# Side-chain substitutions in a minibinder against steroid Delta-isomerase

Target, steroid Delta-isomerase from Mycobacteriales: MTVEQGTLSEKINATVDAYVEYLTSGTAEQIADLYATDATVEDPIGADLRTTREELIEFYSIITGMDERSATLKWRKVAGDTAVFEFTLVTGTSGMKFEITPIDIMVFDADGKVTSMRAVWEQSDLKQL

Starting minibinder: SIEERVERLIRRMEDQGLPPLAEFFQALVEEILEQGRERGDSPRRVRRRIRYAAWWFEYIVDQAEQ

Predicted starting complex, target first:
């Protein structure tokens, strides 16, 4: 009897689920673990790329270090090695909250690790709550 | 220095009519500093975390000038 790990599509969906969950309640290290070695993160679109594990941890620590945070998936589409998904992120500190609803474009390797992430949002998308 | 960079960014946000965002960024920097004290982070790690937050907010402010 063969126990088979899921298809690439199943791995990708699991990684997207983990990403959104970890933005709510995980650590920056857990988020960074979803990425392949030397993966690139462009967040938002047009920003300088982040390309090292140290850079990813420091970036995601901004979010995971917030007093309040929640991420809620709105929709996703997965095809081939690529996922595109929209989620709502609320972050807050000192009683101040902001909301943003980016669309992320992620490309994956065969193991379901993210090799490229591009977050589509701009300043006008920020909403003070 | 990172302190000067943070202060310039806060002033830019205030000058551009973004006081709530400036307050949020300042609170974030203070949280990074407090976490560093509680966790024993090195000064280099604390400075790096602040630098990455500043890069993110600087890009946001740059977009607002357009």
């Amino acid at each position: 009897m063969t126990v088979e790990q899921g298809t690439l599509s199943e791995k990708i969906n699991a990684t997207v689920d983990a990403y959104v969950e970890y933005l709510t309640s995980g650590t920056a290290e857990q988020i960074a673990d979803l990425y392949a070695t030397d993966a690139t993160v462009e967040d938002p679109i047009g920003a300088d790329l982040r390309t090292t594990r140290e850079e990813l941890i420091e970036f995601y620590s901004i979010i995971t270090g917030m007093d309040e945070r929640s991420a809620t998936l709105k929709w996703r589409k997965v095809a081939g090695d690529t996922a595109v998904f929209e989620f709502t992120l609320v972050t807050g500190t000192s009683g101040m909250k902001f909301e943003i609803t980016p669309i992320d474009i992620m490309v994956f390797d065969a193991d379901g690790k993210v090799t490229s992430m591009r977050a589509v949002w701009e300043q006008s998308d920020l909403k003070q709550l | 220095s990172i302190e000067e960079r943070v202060e310039r960014l806060i002033r830019r946000m205030e000058d551009q009519g973004l006081p709530p965002l400036a307050e949020f960024f300042q609170a974030l920097v203070e949280e990074i500093l407090e976490q560093g004290r509680e966790r024993g982070d090195s000064p280099r790690r604390v400075r790096r975390r602040i630098r990455y937050a500043a890069w993110w907010f600087e890009y946001i402010v740059d977009q607002a000038e357009q």

All structures and binding outcomes described here come from computation, not experiment.

## Binder helix 3, facing the target's E58 helix and P44 loop

The first candidate carries A53V, at a helix 3 alanine that only grazes target I62. Relative to the starting design, which is the initial reference, A53V produces weaker predicted binding. The variant cannot be placed reliably on the target, perhaps because this position leaves little room for a branched side chain.

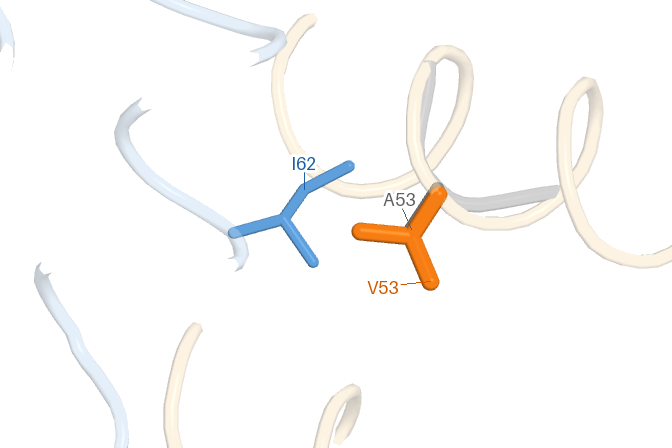
A53V near target I62, overlaid on the reference pose, with the old side chain gray, the new one orange and target residues blue. Only one of the repeated predictions is pictured each time, with dashes for its possible hydrogen bonds; only those that persist from model to model count as bonds in the text.

R48N shortens a helix 3 arginine that lies against target E58. The modelled interaction keeps roughly the strength of the reference, and the substitution is not adopted. No dependable pose emerges, so the contacts cannot explain why losing the charge is tolerated.

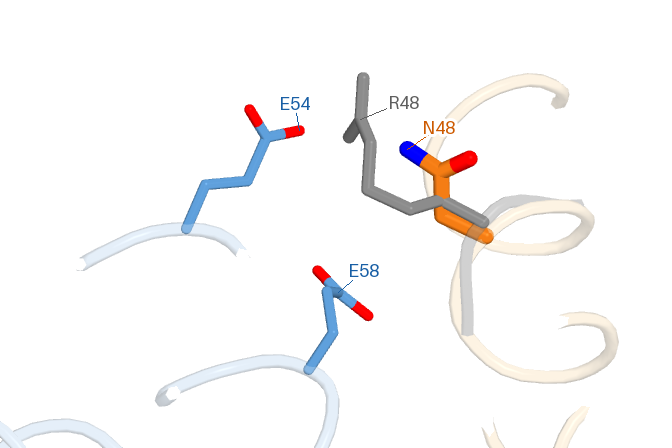
R48N with target E54 and E58.

Y52K puts lysine in place of a helix 3 tyrosine that also rests on target E58. The prediction classifies it as affinity-reducing, and tyrosine stays. The variant's placement is uncertain, but a positive charge near this acidic surface apparently cannot make up for the aromatic ring.

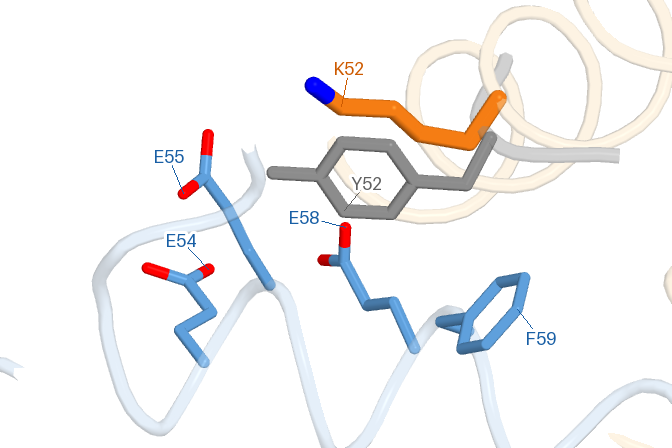
Y52K with target E54, E55, E58 and F59.

Y59F removes the hydroxyl from a helix 3 tyrosine that covers target P44, G46 and A47 and hydrogen-bonds to the backbone of target I45. In the model, Y59F appears to boost binding, and this candidate becomes the reference. The ring keeps its packing, while binder Q63 now bonds to the target I45 backbone and binder W56 to that of target D43. Binder I60 loses target L126. Removing the hydroxyl may let neighboring side chains settle more favorably against the loop.

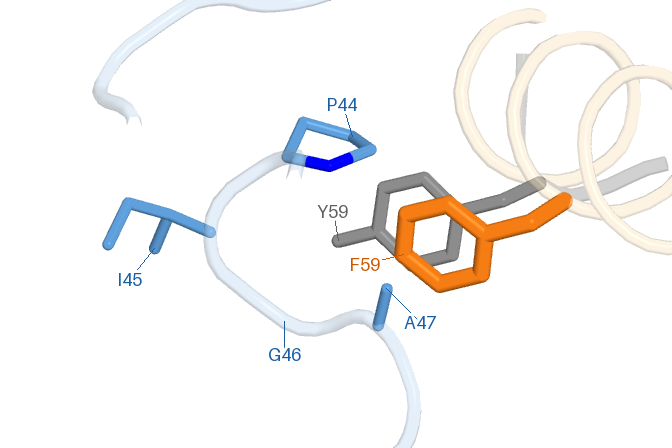
Y59F with target P44, I45, G46 and A47.

## Binder helix 2 and the target surface from I62 to F98

F24E introduces a carboxylate at a helix 2 phenylalanine that contacts target M66, T91, G92, T93, M96 and F98. It produces far weaker predicted binding and is discarded. No reliable pose is found, probably because a charged group is costly to bury among methionines and an aromatic ring.

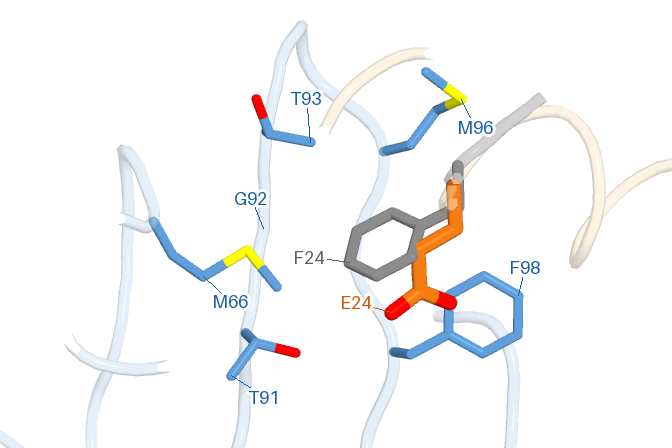
F24E overlaid on the reference pose, with target M66, T93, M96 and F98 among the residues drawn.

Q35N shortens a helix 2 glutamine that hydrogen-bonds to the backbone of target G65. The computed interaction loses strength against the reference, so glutamine is retained. The binder adopts a different pose, with its N35 bonded to target E58, suggesting that the shorter amide cannot reach the original partner.

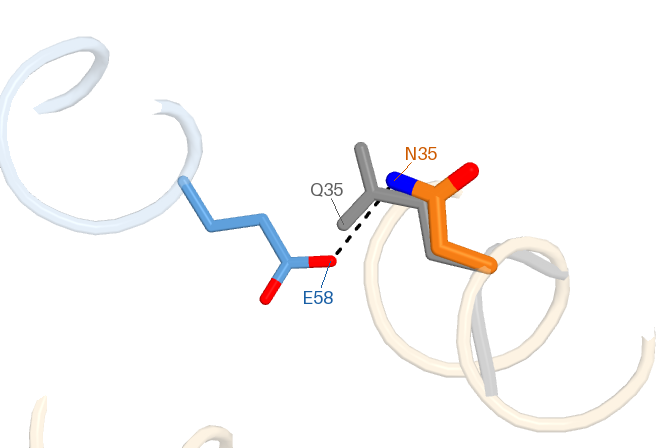
Q35N with target E58, the earlier binder overlaid on the new pose.

P20A replaces a proline early in helix 2 that leans on target Q128. It is classified as strongly affinity-reducing in the prediction and is set aside. Without a trustworthy pose the cause is unclear, though proline's rigid backbone may help shape the start of the helix.

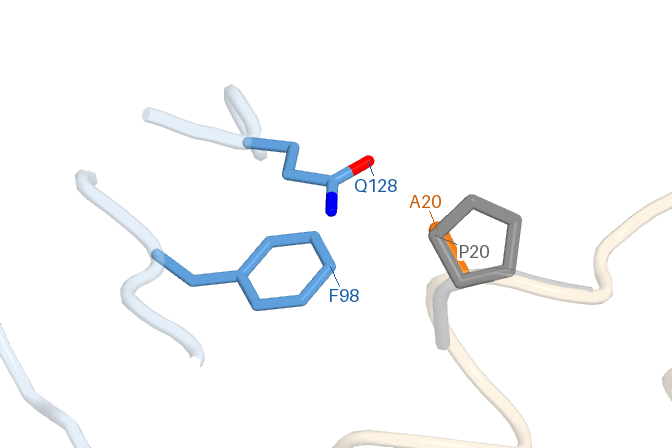
P20A overlaid on the reference pose, with target F98 and Q128.

On helix 3, A53E places glutamate at the alanine that brushes target I62. According to the model, it appears to compromise binding severely, and alanine stays. As with valine, no convincing pose results. Both outcomes fit a cramped site, and repulsion from target E58 may add to the penalty here.

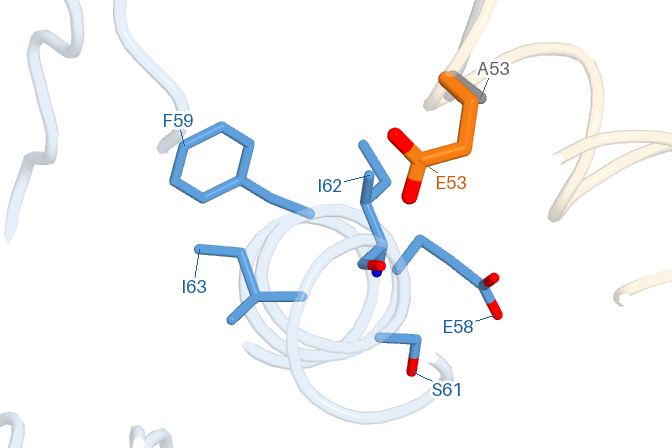
A53E overlaid on the reference pose, with target E58, F59, S61, I62 and I63.

E23A trims a helix 2 glutamate that makes only marginal contact with target M96. The result is tighter predicted binding, and Y59F+E23A becomes the reference. Binder A23 and A27 now both meet target F98. Binder L21 moves from target F98 to Q123, binder F24 exchanges target M66 for L126, and binder P20 leaves target Q128. A small, uncharged side chain plausibly lets the helix lie closer to the target's F98 ring.

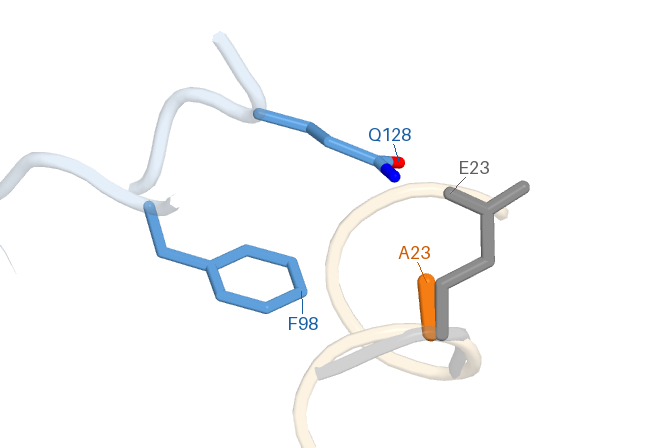
E23A with target F98 and Q128, the earlier binder overlaid on the new pose.

## The target's acidic residues E58 and D67

R49M exchanges a helix 3 arginine, in light contact with target E58, S61 and I62, for methionine. The modelled interaction is weaker than that of the reference, which stands. Methionine still skims target E58 and S61, and binder E34 comes near the like-charged target D67. Arginine's charge and hydrogen-bond donors probably suit this polar patch better.

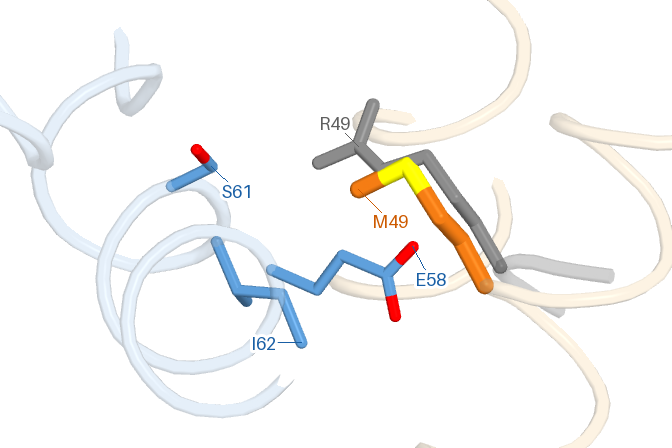
R49M with target E58, S61 and I62.

R45Y alters the arginine one turn earlier, which in this reference scarcely reaches target E58. Its predicted class is affinity-reducing, and it is not kept. Tyrosine finds no stable partner, and helix 2 largely reverts to the contacts it had before E23A, with binder A23 leaving target F98. The penalty may reflect that shift more than the lost charge.

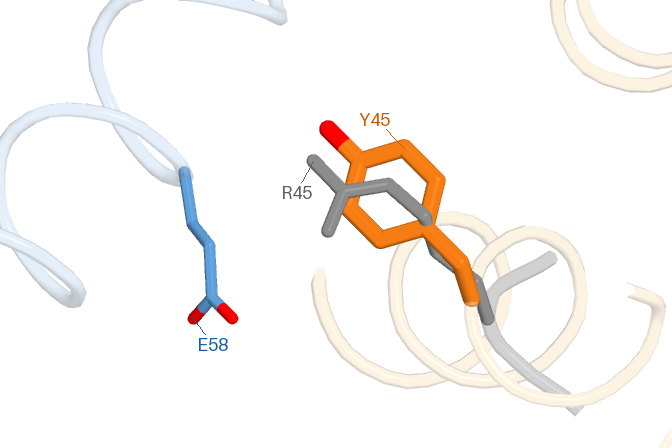
R45Y with target E58.

E31K reverses the charge of a helix 2 glutamate that touches target G65 and M66, hydrogen-bonds to target T93 and sits close to the acidic target D67. By computation, E31K appears to boost binding, making Y59F+E23A+E31K the reference. Lysine keeps the packing, bonds to the target G65 backbone and forms a salt bridge with target D67. Binder R49 also gains packing and a backbone hydrogen bond at target E58, although binder E34 approaches target D67. Turning a repulsion into an attraction is the likely benefit.

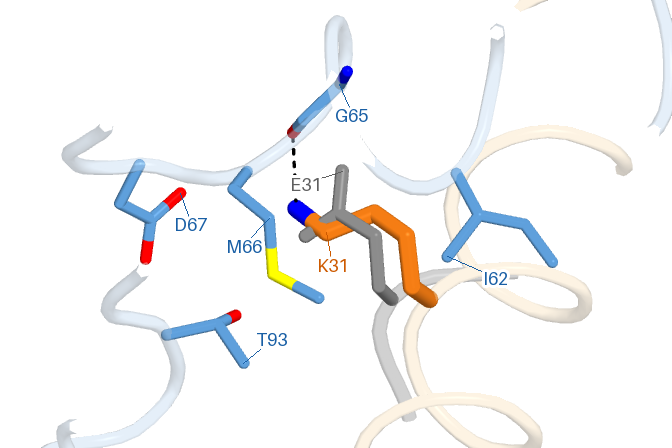
E31K with target I62, G65, M66, D67 and T93.

## The nonpolar face of binder helix 2

L21V shortens a helix 2 leucine that rests against target Q123. It yields weaker predicted binding, and leucine is retained. Valine contacts target F98 instead, while binder A23 and A27 both lose that ring and binder F24 returns from target L126 to M66. Leucine's reach may help hold the helix in its favored position.

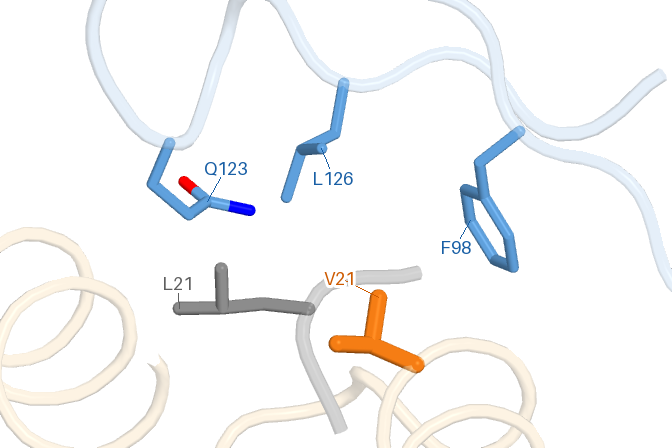
L21V with target F98, Q123 and L126.

L28V makes the same exchange two turns along, at a leucine in contact with target I62. The predicted interaction gains strength over the reference, and L28V is carried forward with the earlier gains. Valine still touches target I62 and no other contact changes, so the contacts do not explain the improvement. The smaller side chain may simply fit more comfortably.

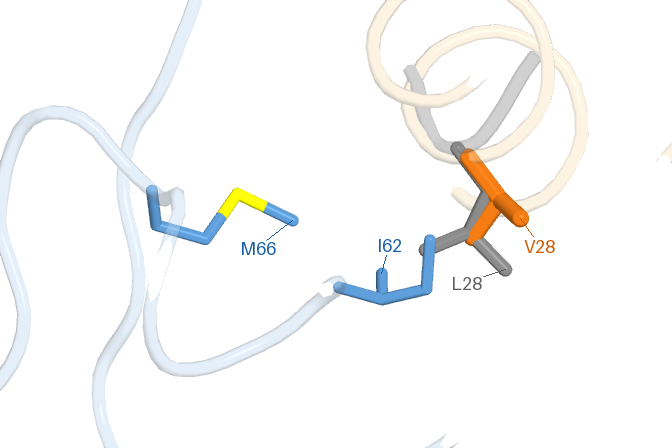
L28V with target I62 and M66.

## The interface flanks at target E58 and Q123

Y52I replaces the helix 3 tyrosine, which by now has no persistent contact with the target. The model classifies it as affinity-reducing, and the reference is unchanged. Isoleucine likewise finds no partner, and binder R49 loses its bond to the target E58 backbone. Since lysine also fares worse here, the ring may act indirectly by supporting neighboring side chains.

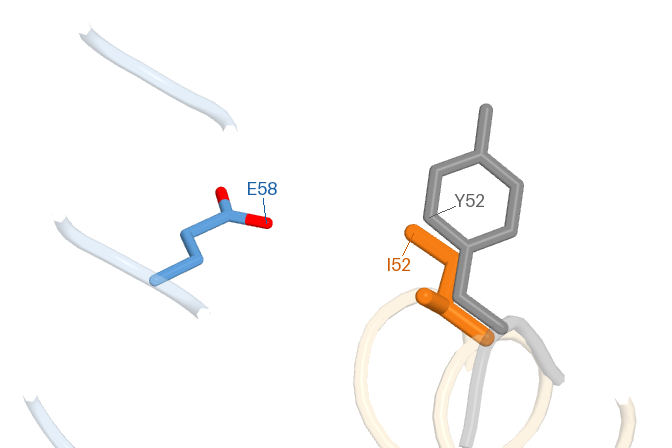
Y52I with target E58.

R49M is tested again, now that this helix 3 arginine lies against target E58 and hydrogen-bonds to both its backbone and target S61. In the prediction it appears to compromise binding heavily, and it is rejected. Methionine keeps the packing but makes neither bond, while binder L21 picks up target L126. The penalty is probably larger than before because arginine now has more polar contacts to lose.

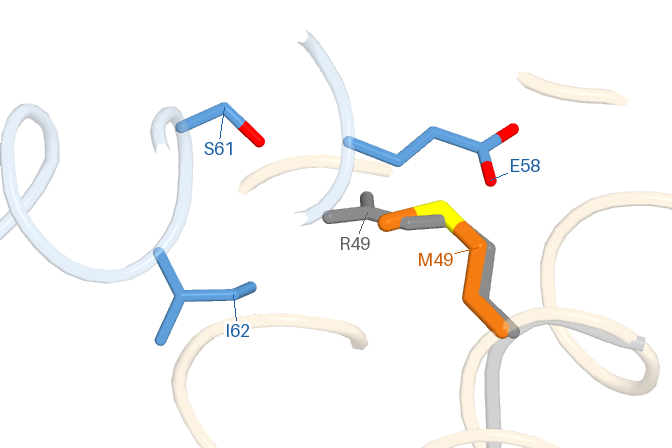
R49M with target E58, S61 and I62.

R45M removes the charge from a helix 3 arginine that now forms salt bridges with target E54 and E58. Predicted binding is essentially unaltered, and the reference keeps arginine. Methionine only grazes target E58, and binder R49 loses its backbone bond there. The salt bridges may be worth little net energy, as is common when water competes for the charges.

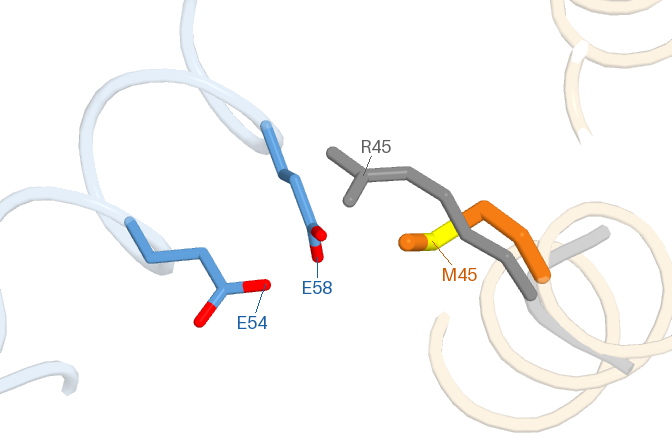
R45M with target E54 and E58.

L21V is repeated with L28V present, the helix 2 leucine still lying against target Q123. The computed interaction loses a great deal of strength against the reference, and the candidate is dropped. Valine stays on target Q123 this time, but binder Q63 loses its bond to the target I45 backbone. The shorter side chain may disturb how both helices sit, though the contacts only partly explain so large a loss.

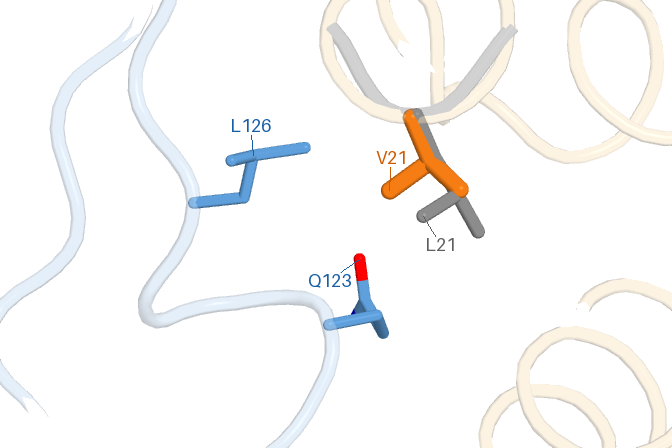
L21V with target Q123 and L126.

## The interface as a whole

The best design overall is E23A+L28V+E31K+Y59F, which has a confidently modelled interface and is predicted to bind far better than the starting minibinder.

Its sequence is: SIEERVERLIRRMEDQGLPPLAAFFQAVVEKILEQGRERGDSPRRVRRRIRYAAWWFEFIVDQAEQ

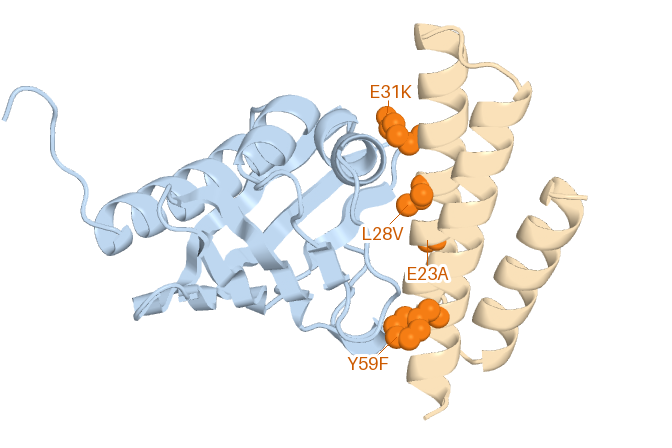
The final complex, with the target pale blue, the binder pale orange and the side chains that differ from the start as orange spheres.

The predictions favor a nonpolar center built from both helices. On binder helix 2, that means alanines at 23 and 27 against target F98, phenylalanine at 24 against target F98 and L126, leucine at 21 against target Q123, and valine at 28 against target I62. On helix 3, phenylalanine is preferred to tyrosine at 59, over the target's P44 loop. Binder W56 and I60 add packing on target P44 and W121, and binder Q63 bonds to the loop backbone, although these three residues and A27 are untested by substitution.

Toward the target's acidic residues, the predictions favor lysine at binder position 31, opposite target D67, and arginine at 49, bonding to target E58 and S61. The charges of binder R45 and R48 seem individually less important, despite their modelled salt bridges. Binder P20, Q35 and Y52 are best retained, even though the proline and tyrosine make no steady target contact in the final model. The binder changes that the predictions disfavor include glutamate at 23, 24 or 31, valine at 21, tyrosine at 45, methionine at 49 and enlargement of the alanine at 53.